# Mutational analysis of a minibinder against a DUF1844 domain-containing protein

The target is a bacterial DUF1844 domain-containing protein.

Target sequence: MEAPEKASQEEPREKKTAASAGLPEISFSAFVISLSTQALMHLGEIANPLSGKVETDIPVAKQLIDIIGVLREKTRGNLDSGEEKLMDDVLFDLRMRYVEAVKKK

Starting binder sequence: SRKDNALSALDKMISKLESMMKTATPDKRPKLQSMLDDAKSLKSAVEDVDPDDDEALYNYENLVLFIWSKIVHFEANN

Folding the sequences together gives this model.
């Protein structure tokens, strides 16, 4: 019953080190901004920085907008005024853009 | 390649942030500097990745998108 102790003495887990290297500060607002920007990307409003191309995907954009809507409901009563303004502005803007993107078909 | 695409994206982000820094008012420079530091640190990490390590590349691609999102938002609101 001694085999498990032998193999891992010399190798620290790089996962924790890699996760901390160059990572930006995380806040609720930064998280919402990330989702919002990805929704804009899939609405065709901005290019994907990894490919350099506009890669429209309306179903994925809708899913991201719906996720932000779920977050708005789950956080009700628990946001500061800046966070509330961000959520309301982002959802209104994205939903308007989604309607316009669907109408262009 | 995925590694080359991530490095290219990071180079463009760094150039964009450096350009924005040249015209930034003093109150905006700390946030721009933070994003610039993050992009440079991530670039260093991506430079060391095995190009066949799909899990590491996937994680780094998500971090690229996260920093990019902050840049896009900053530019739209400043």
């Amino acid at each position: 019953m001694e085999a498990p102790e032998k193999a891992s003495q010399e190798e620290p887990r790089e996962k924790k080190t890699a996760a901390s290297a160059g990572l930006p500060e995380i806040s609720f607002s930064a998280f919402v901004i990330s989702l919002s920007t990805q929704a804009l990307m899939h609405l065709g409003e901005i290019a994907n920085p990894l490919s350099g191309k506009v890669e429209t995907d309306i179903p994925v954009a809708k899913q991201l907008i719906d996720i932000i809507g779920v977050l708005r409901e789950k956080t009700r009563g628990n946001l500061d005024s800046g966070e509330e303004k961000l959520m309301d502005d982002v959802l209104f803007d994205l939903r308007m853009r989604y309607v316009e993107a669907v109408k262009k078909k | 390649s995925r590694k080359d695409n991530a490095l290219s994206a990071l180079d463009k982000m760094i150039s964009k942030l450096e350009s924005m820094m040249k015209t930034a008012t003093p109150d905006k420079r700390p946030k721009l500097q933070s994003m610039l530091d993050d992009a440079k640190s991530l670039k260093s990490a991506v430079e060391d990745v095995d190009p066949d390590d799909d899990e590491a590349l996937y994680n780094y691609e998500n971090l690229v998108l996260f920093i990019w999102s902050k840049i896009v938002h900053f530019e739209a609101n400043n």

All structures and binding outcomes described here are computed predictions, not measurements.

## 1. N5V

N5V, in the binder's first helix, lowers predicted affinity relative to the starting design. The asparagine only grazes L50, in a target loop, whereas valine packs against it. Binder I67 also gains contact with target P24, and binder W68 with target T37 and M41. These added contacts do not explain the decline, and the starting sequence remains the working design.

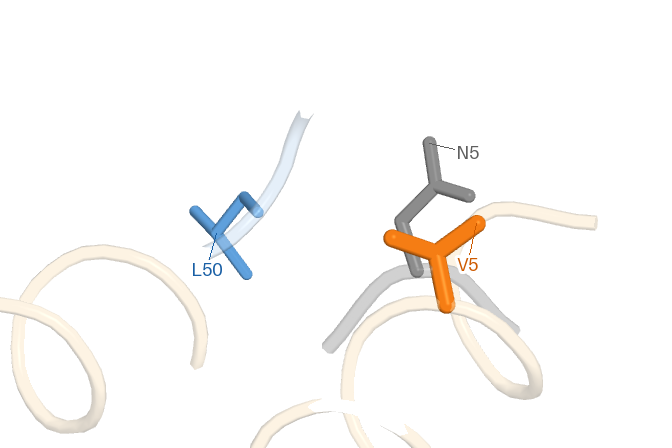
N5V beside target L50, with the old side chain in gray, the new one in orange and the target in blue. Dashes in these pictures mark polar contacts in a single prediction; the text follows the consensus of the predictions, so the two can differ.

## 2. E61L

Predicted affinity is also lower with E61L, in the third helix. Both side chains lie against target L50, and the mutant adds contacts from binder S41, I67 and W68 to target G22, P24 and T37, respectively. Leucine seems a natural partner for L50, but glutamate may already supply enough nonpolar surface while leaving its charged tip in water. E61 stays.

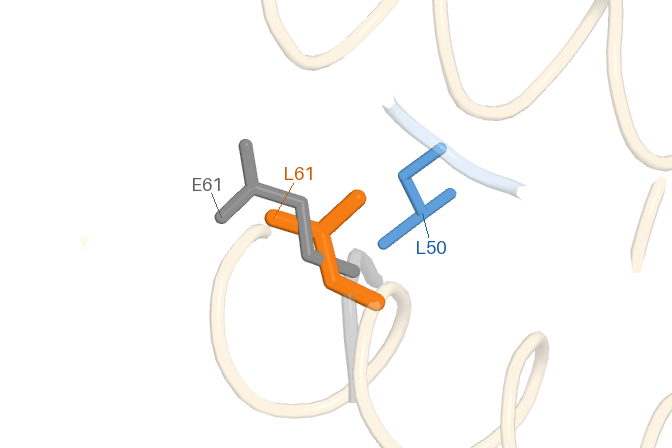
E61L and target L50.

## 3. L63E

L63E, in the third helix, raises predicted affinity. The leucine rests on target L23, while the glutamate has no stable partner. The binder repositions: its D38 and F66 leave target P24, and its W68 gains target T37, M41 and I46. Giving up the hydrophobic contact at L23 plausibly lets the helix settle better around W68. This mutant becomes the working design.

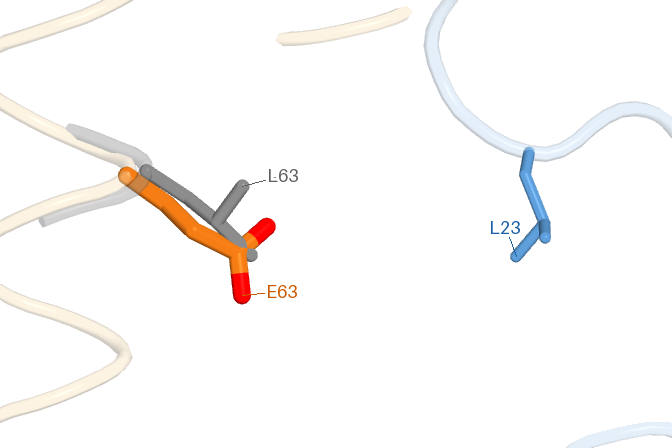
L63E and target L23.

## 4. E61T

With E61T, predicted affinity falls below that of the new working design. Threonine keeps the contact with target L50, although the binding pose changes. Since both leucine and threonine do worse, the charge or reach of glutamate may matter beyond simply touching L50. The mutation is discarded.

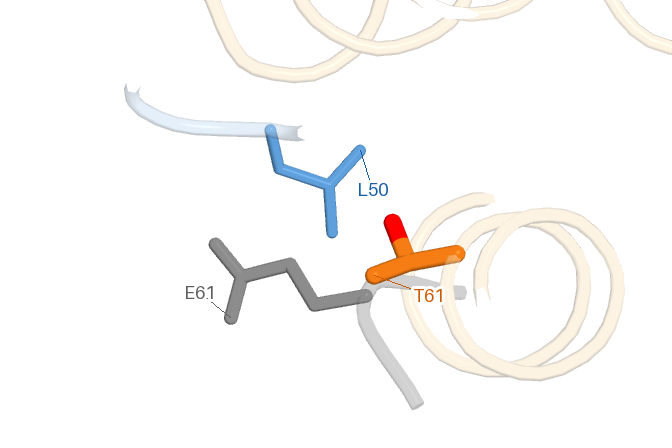
E61T beside target L50.

## 5. S69Y

The S69Y mutant has much lower predicted affinity. In the third helix, serine fits against I33, S34 and T37 of a target helix. Tyrosine keeps S34 and T37 but trades I33 for Q38; the binder moves, and its W68 loses target T37, M41 and I46. The ring is probably too large for this close approach between helices, and S69 is retained.

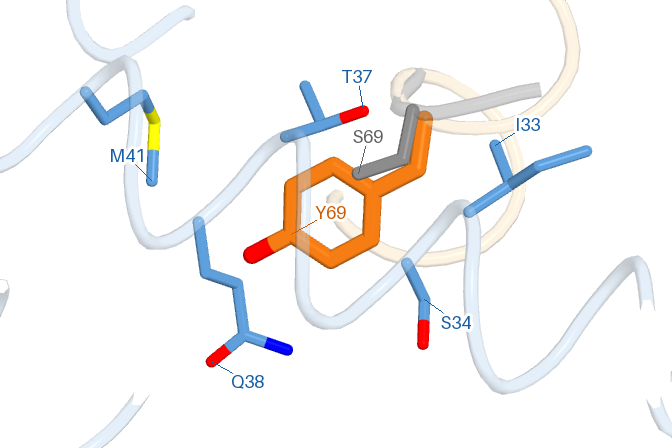
S69Y among target I33, S34, T37, Q38 and M41.

## 6. A9L

A9L, in the first helix, sharply reduces predicted affinity. Alanine only brushes target P49 and L50, whereas leucine engages both. Binder D38 regains target P24, but binder V64, S69 and V72 lose target L50, S34 and T37, respectively. The larger side chain may improve its own packing at the expense of the third helix. The working design keeps A9.

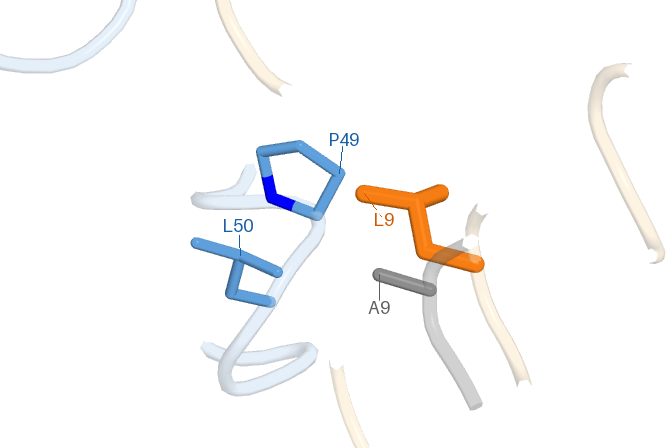
A9L next to target P49 and L50.

## 7. F66P

A large drop in predicted affinity follows F66P. Phenylalanine lies against A30 and S34 on the target helix, while proline makes no lasting contact. Proline also lacks the backbone amide hydrogen needed for helical hydrogen bonding, so both lost packing and distortion of the third helix could contribute. F66 is kept.

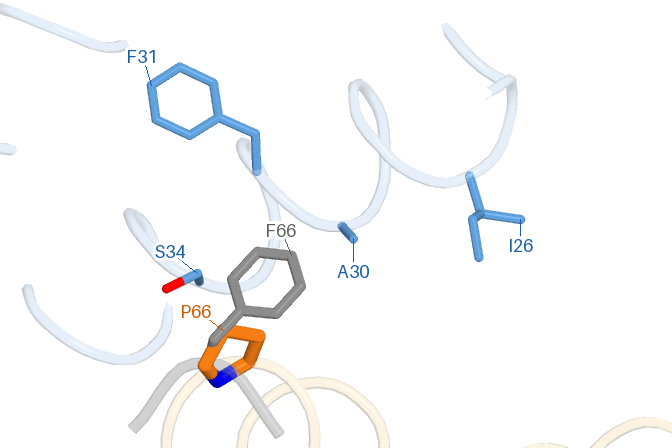
F66P with target I26, A30, F31 and S34.

## 8. H73Y

H73Y leaves predicted affinity essentially unchanged. Near the end of the third helix, histidine and tyrosine both contact target I33. Either flat ring appears able to cover this aliphatic side chain, with no evident benefit from the larger one. The working design retains histidine.

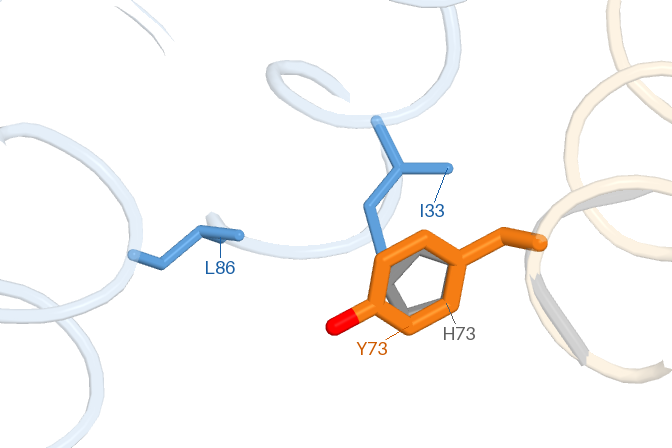
H73Y near target I33 and L86, with the old binder superimposed on the new pose.

## 9. A6L

Predicted affinity decreases with A6L, in the first helix. Leucine turns the alanine's marginal contact with target L50 into full packing, and the binder shifts. As at binder positions 5 and 9, more hydrophobic contact with this loop does not help, perhaps because it disturbs the seating of the third helix. The mutant is set aside.

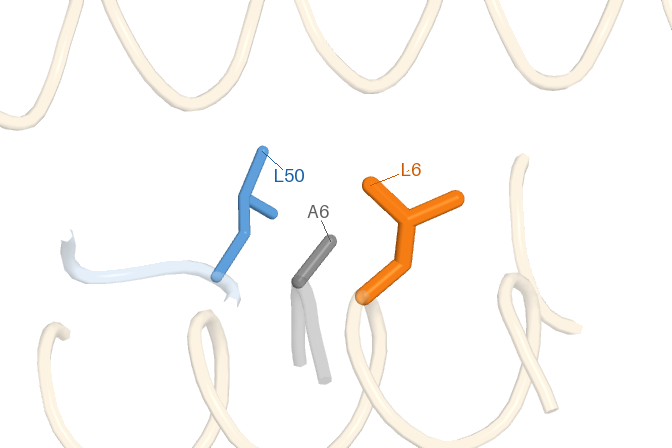
A6L and target L50.

## 10. H73M

For H73M, predicted affinity is far lower. Methionine still touches target I33, but the pose changes. Retaining that contact is evidently not enough; because tyrosine is tolerated, the position may need a rigid, flat ring more than a flexible hydrophobic chain. H73 remains.

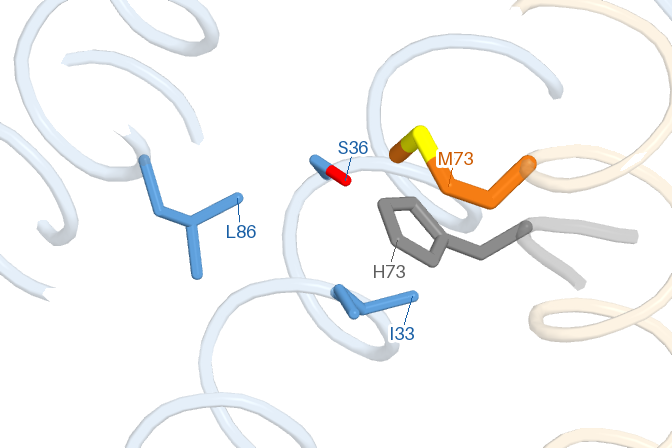
H73M with target I33, S36 and L86.

## 11. V72A

V72A greatly lowers predicted affinity. Valine, in the third helix, meets target T37, whereas alanine holds no consistent contact and the binder moves. The branched side chain probably fills space beside the threonine that a single methyl group cannot. Valine is retained.

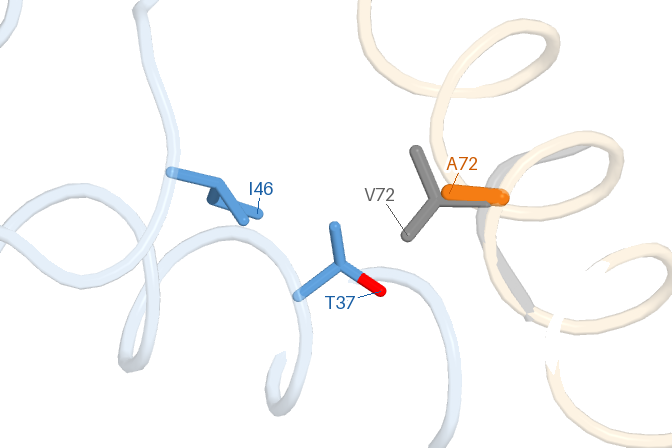
V72A near target T37 and I46.

## 12. L65F

The L65F mutant is about level with the working design in predicted affinity. Leucine, in the third helix, contacts target P49 and L50. In an altered pose, phenylalanine keeps P49, leaves L50 and reaches T37, Q38 and M41, while binder V72 gains target I46. The new packing may merely offset what is given up, and the mutation is not adopted.

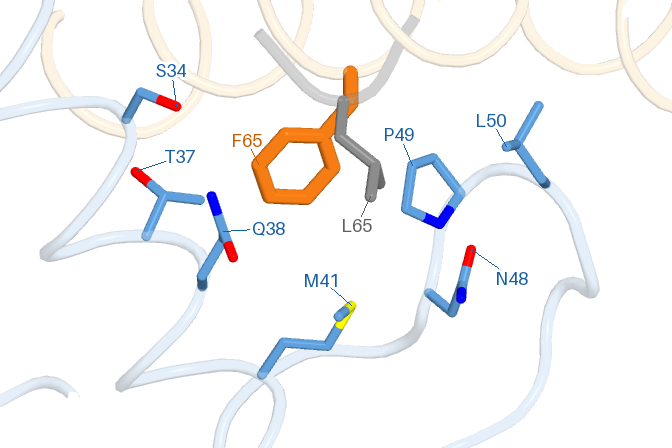
L65F among target T37, Q38, M41, P49, L50 and their neighbors.

## 13. S69G

S69G results in lower predicted affinity. Where serine packs against target I33, S34 and T37, glycine only skims I33 and T37. As the binder shifts, its L65 gains target M41 and its V72 gains target I46, but its W68 loses target T37, M41 and I46. Glycine may leave a gap and destabilize the helix. Together with S69Y, this suggests a site suited to a small side chain, and serine stays.

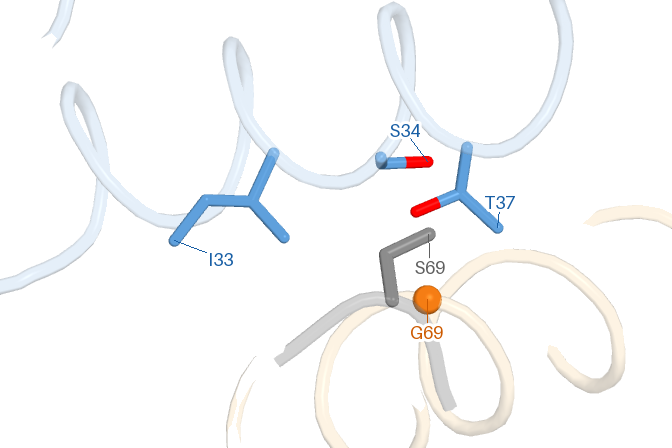
S69G facing target I33, S34 and T37.

## 14. L65T

Predicted affinity falls steeply with L65T. The leucine's packing against target P49 and L50 dwindles to a glancing contact with L50, and the pose changes. Threonine is shorter and more polar, and probably cannot cover this nonpolar part of the loop as leucine or phenylalanine can. L65 is kept.

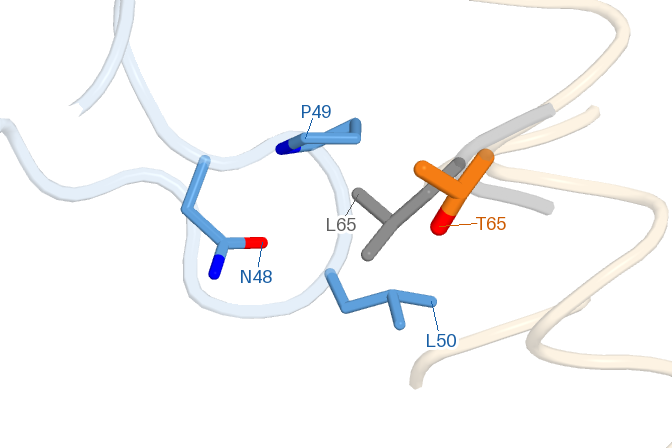
L65T beside target N48, P49 and L50.

## 15. W68F

W68F, in the third helix, gives higher predicted affinity. Tryptophan contacts target T37, M41, I46 and P49; phenylalanine keeps all but M41. The binder resettles, bringing its A9 against target P49 and its V72 against target I46. The smaller ring plausibly fits better between the target's helix and loop, letting other binder residues approach. W68F joins L63E in the working design.

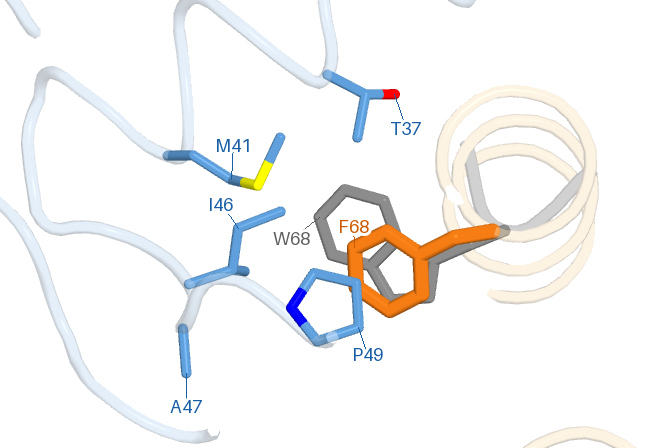
W68F among target T37, M41, I46, A47 and P49.

## 16. L65Y

L65Y makes no appreciable difference to predicted affinity. Tyrosine preserves the leucine's contacts with target P49 and L50, adds M41 and N48, and forms a hydrogen bond to N48. Meanwhile, binder F66 loses target S34. That loss, or the cost of removing water from the polar groups, may cancel the gains. The mutation is not carried forward.

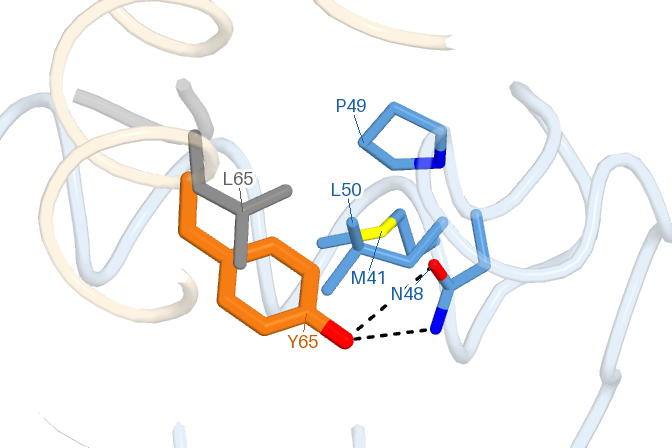
L65Y with target M41, N48, P49 and L50.

## The final design and what the predictions favor

The best design is L63E/W68F, which has a confidently modelled interface and much higher predicted affinity than the starting binder.

Final binder sequence: SRKDNALSALDKMISKLESMMKTATPDKRPKLQSMLDDAKSLKSAVEDVDPDDDEALYNYENEVLFIFSKIVHFEANN

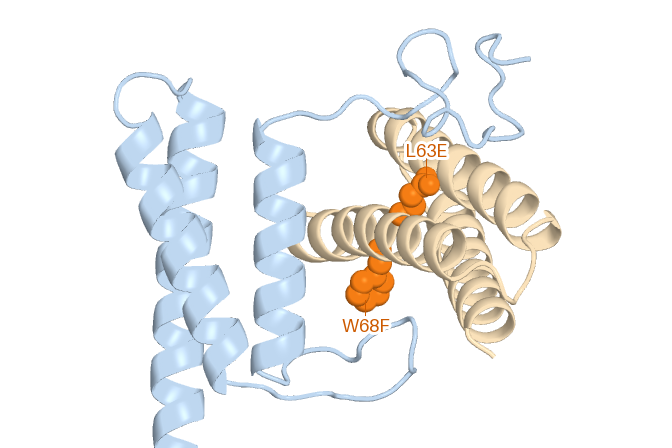
The final complex, with the target in pale blue, the binder in pale orange and the L63E/W68F side chains as orange spheres.

The predictions favor a binder whose third helix spans the target helix from A30 to T37 and the loop residues I46, P49 and L50. Nonpolar side chains carry much of this interface. Binder F66 covers target I26, A30 and S34, and proline is a poor substitute. Binder F68 and V72 both bridge target T37 and I46, with phenylalanine preferred to tryptophan at 68 and valine strongly preferred to alanine at 72. Binder position 65 needs a substantial hydrophobic group against the loop: leucine, phenylalanine and tyrosine perform similarly, while threonine does far worse.

Smaller or more polar binder residues complete the fit. Position 69 favors serine over both glycine and bulky tyrosine. Position 73 favors a ring, histidine or tyrosine, over methionine against target I33. Glutamate is preferred to leucine or threonine at 61, beside target L50, and to leucine at 63, although it has no stable target partner there.

On the first helix, the predictions favor keeping N5, A6 and A9 and avoiding added hydrophobic bulk toward target P49 and L50. Across these mutants, extra contacts alone do not reliably raise predicted affinity; how well the third helix sits on the target appears to matter more.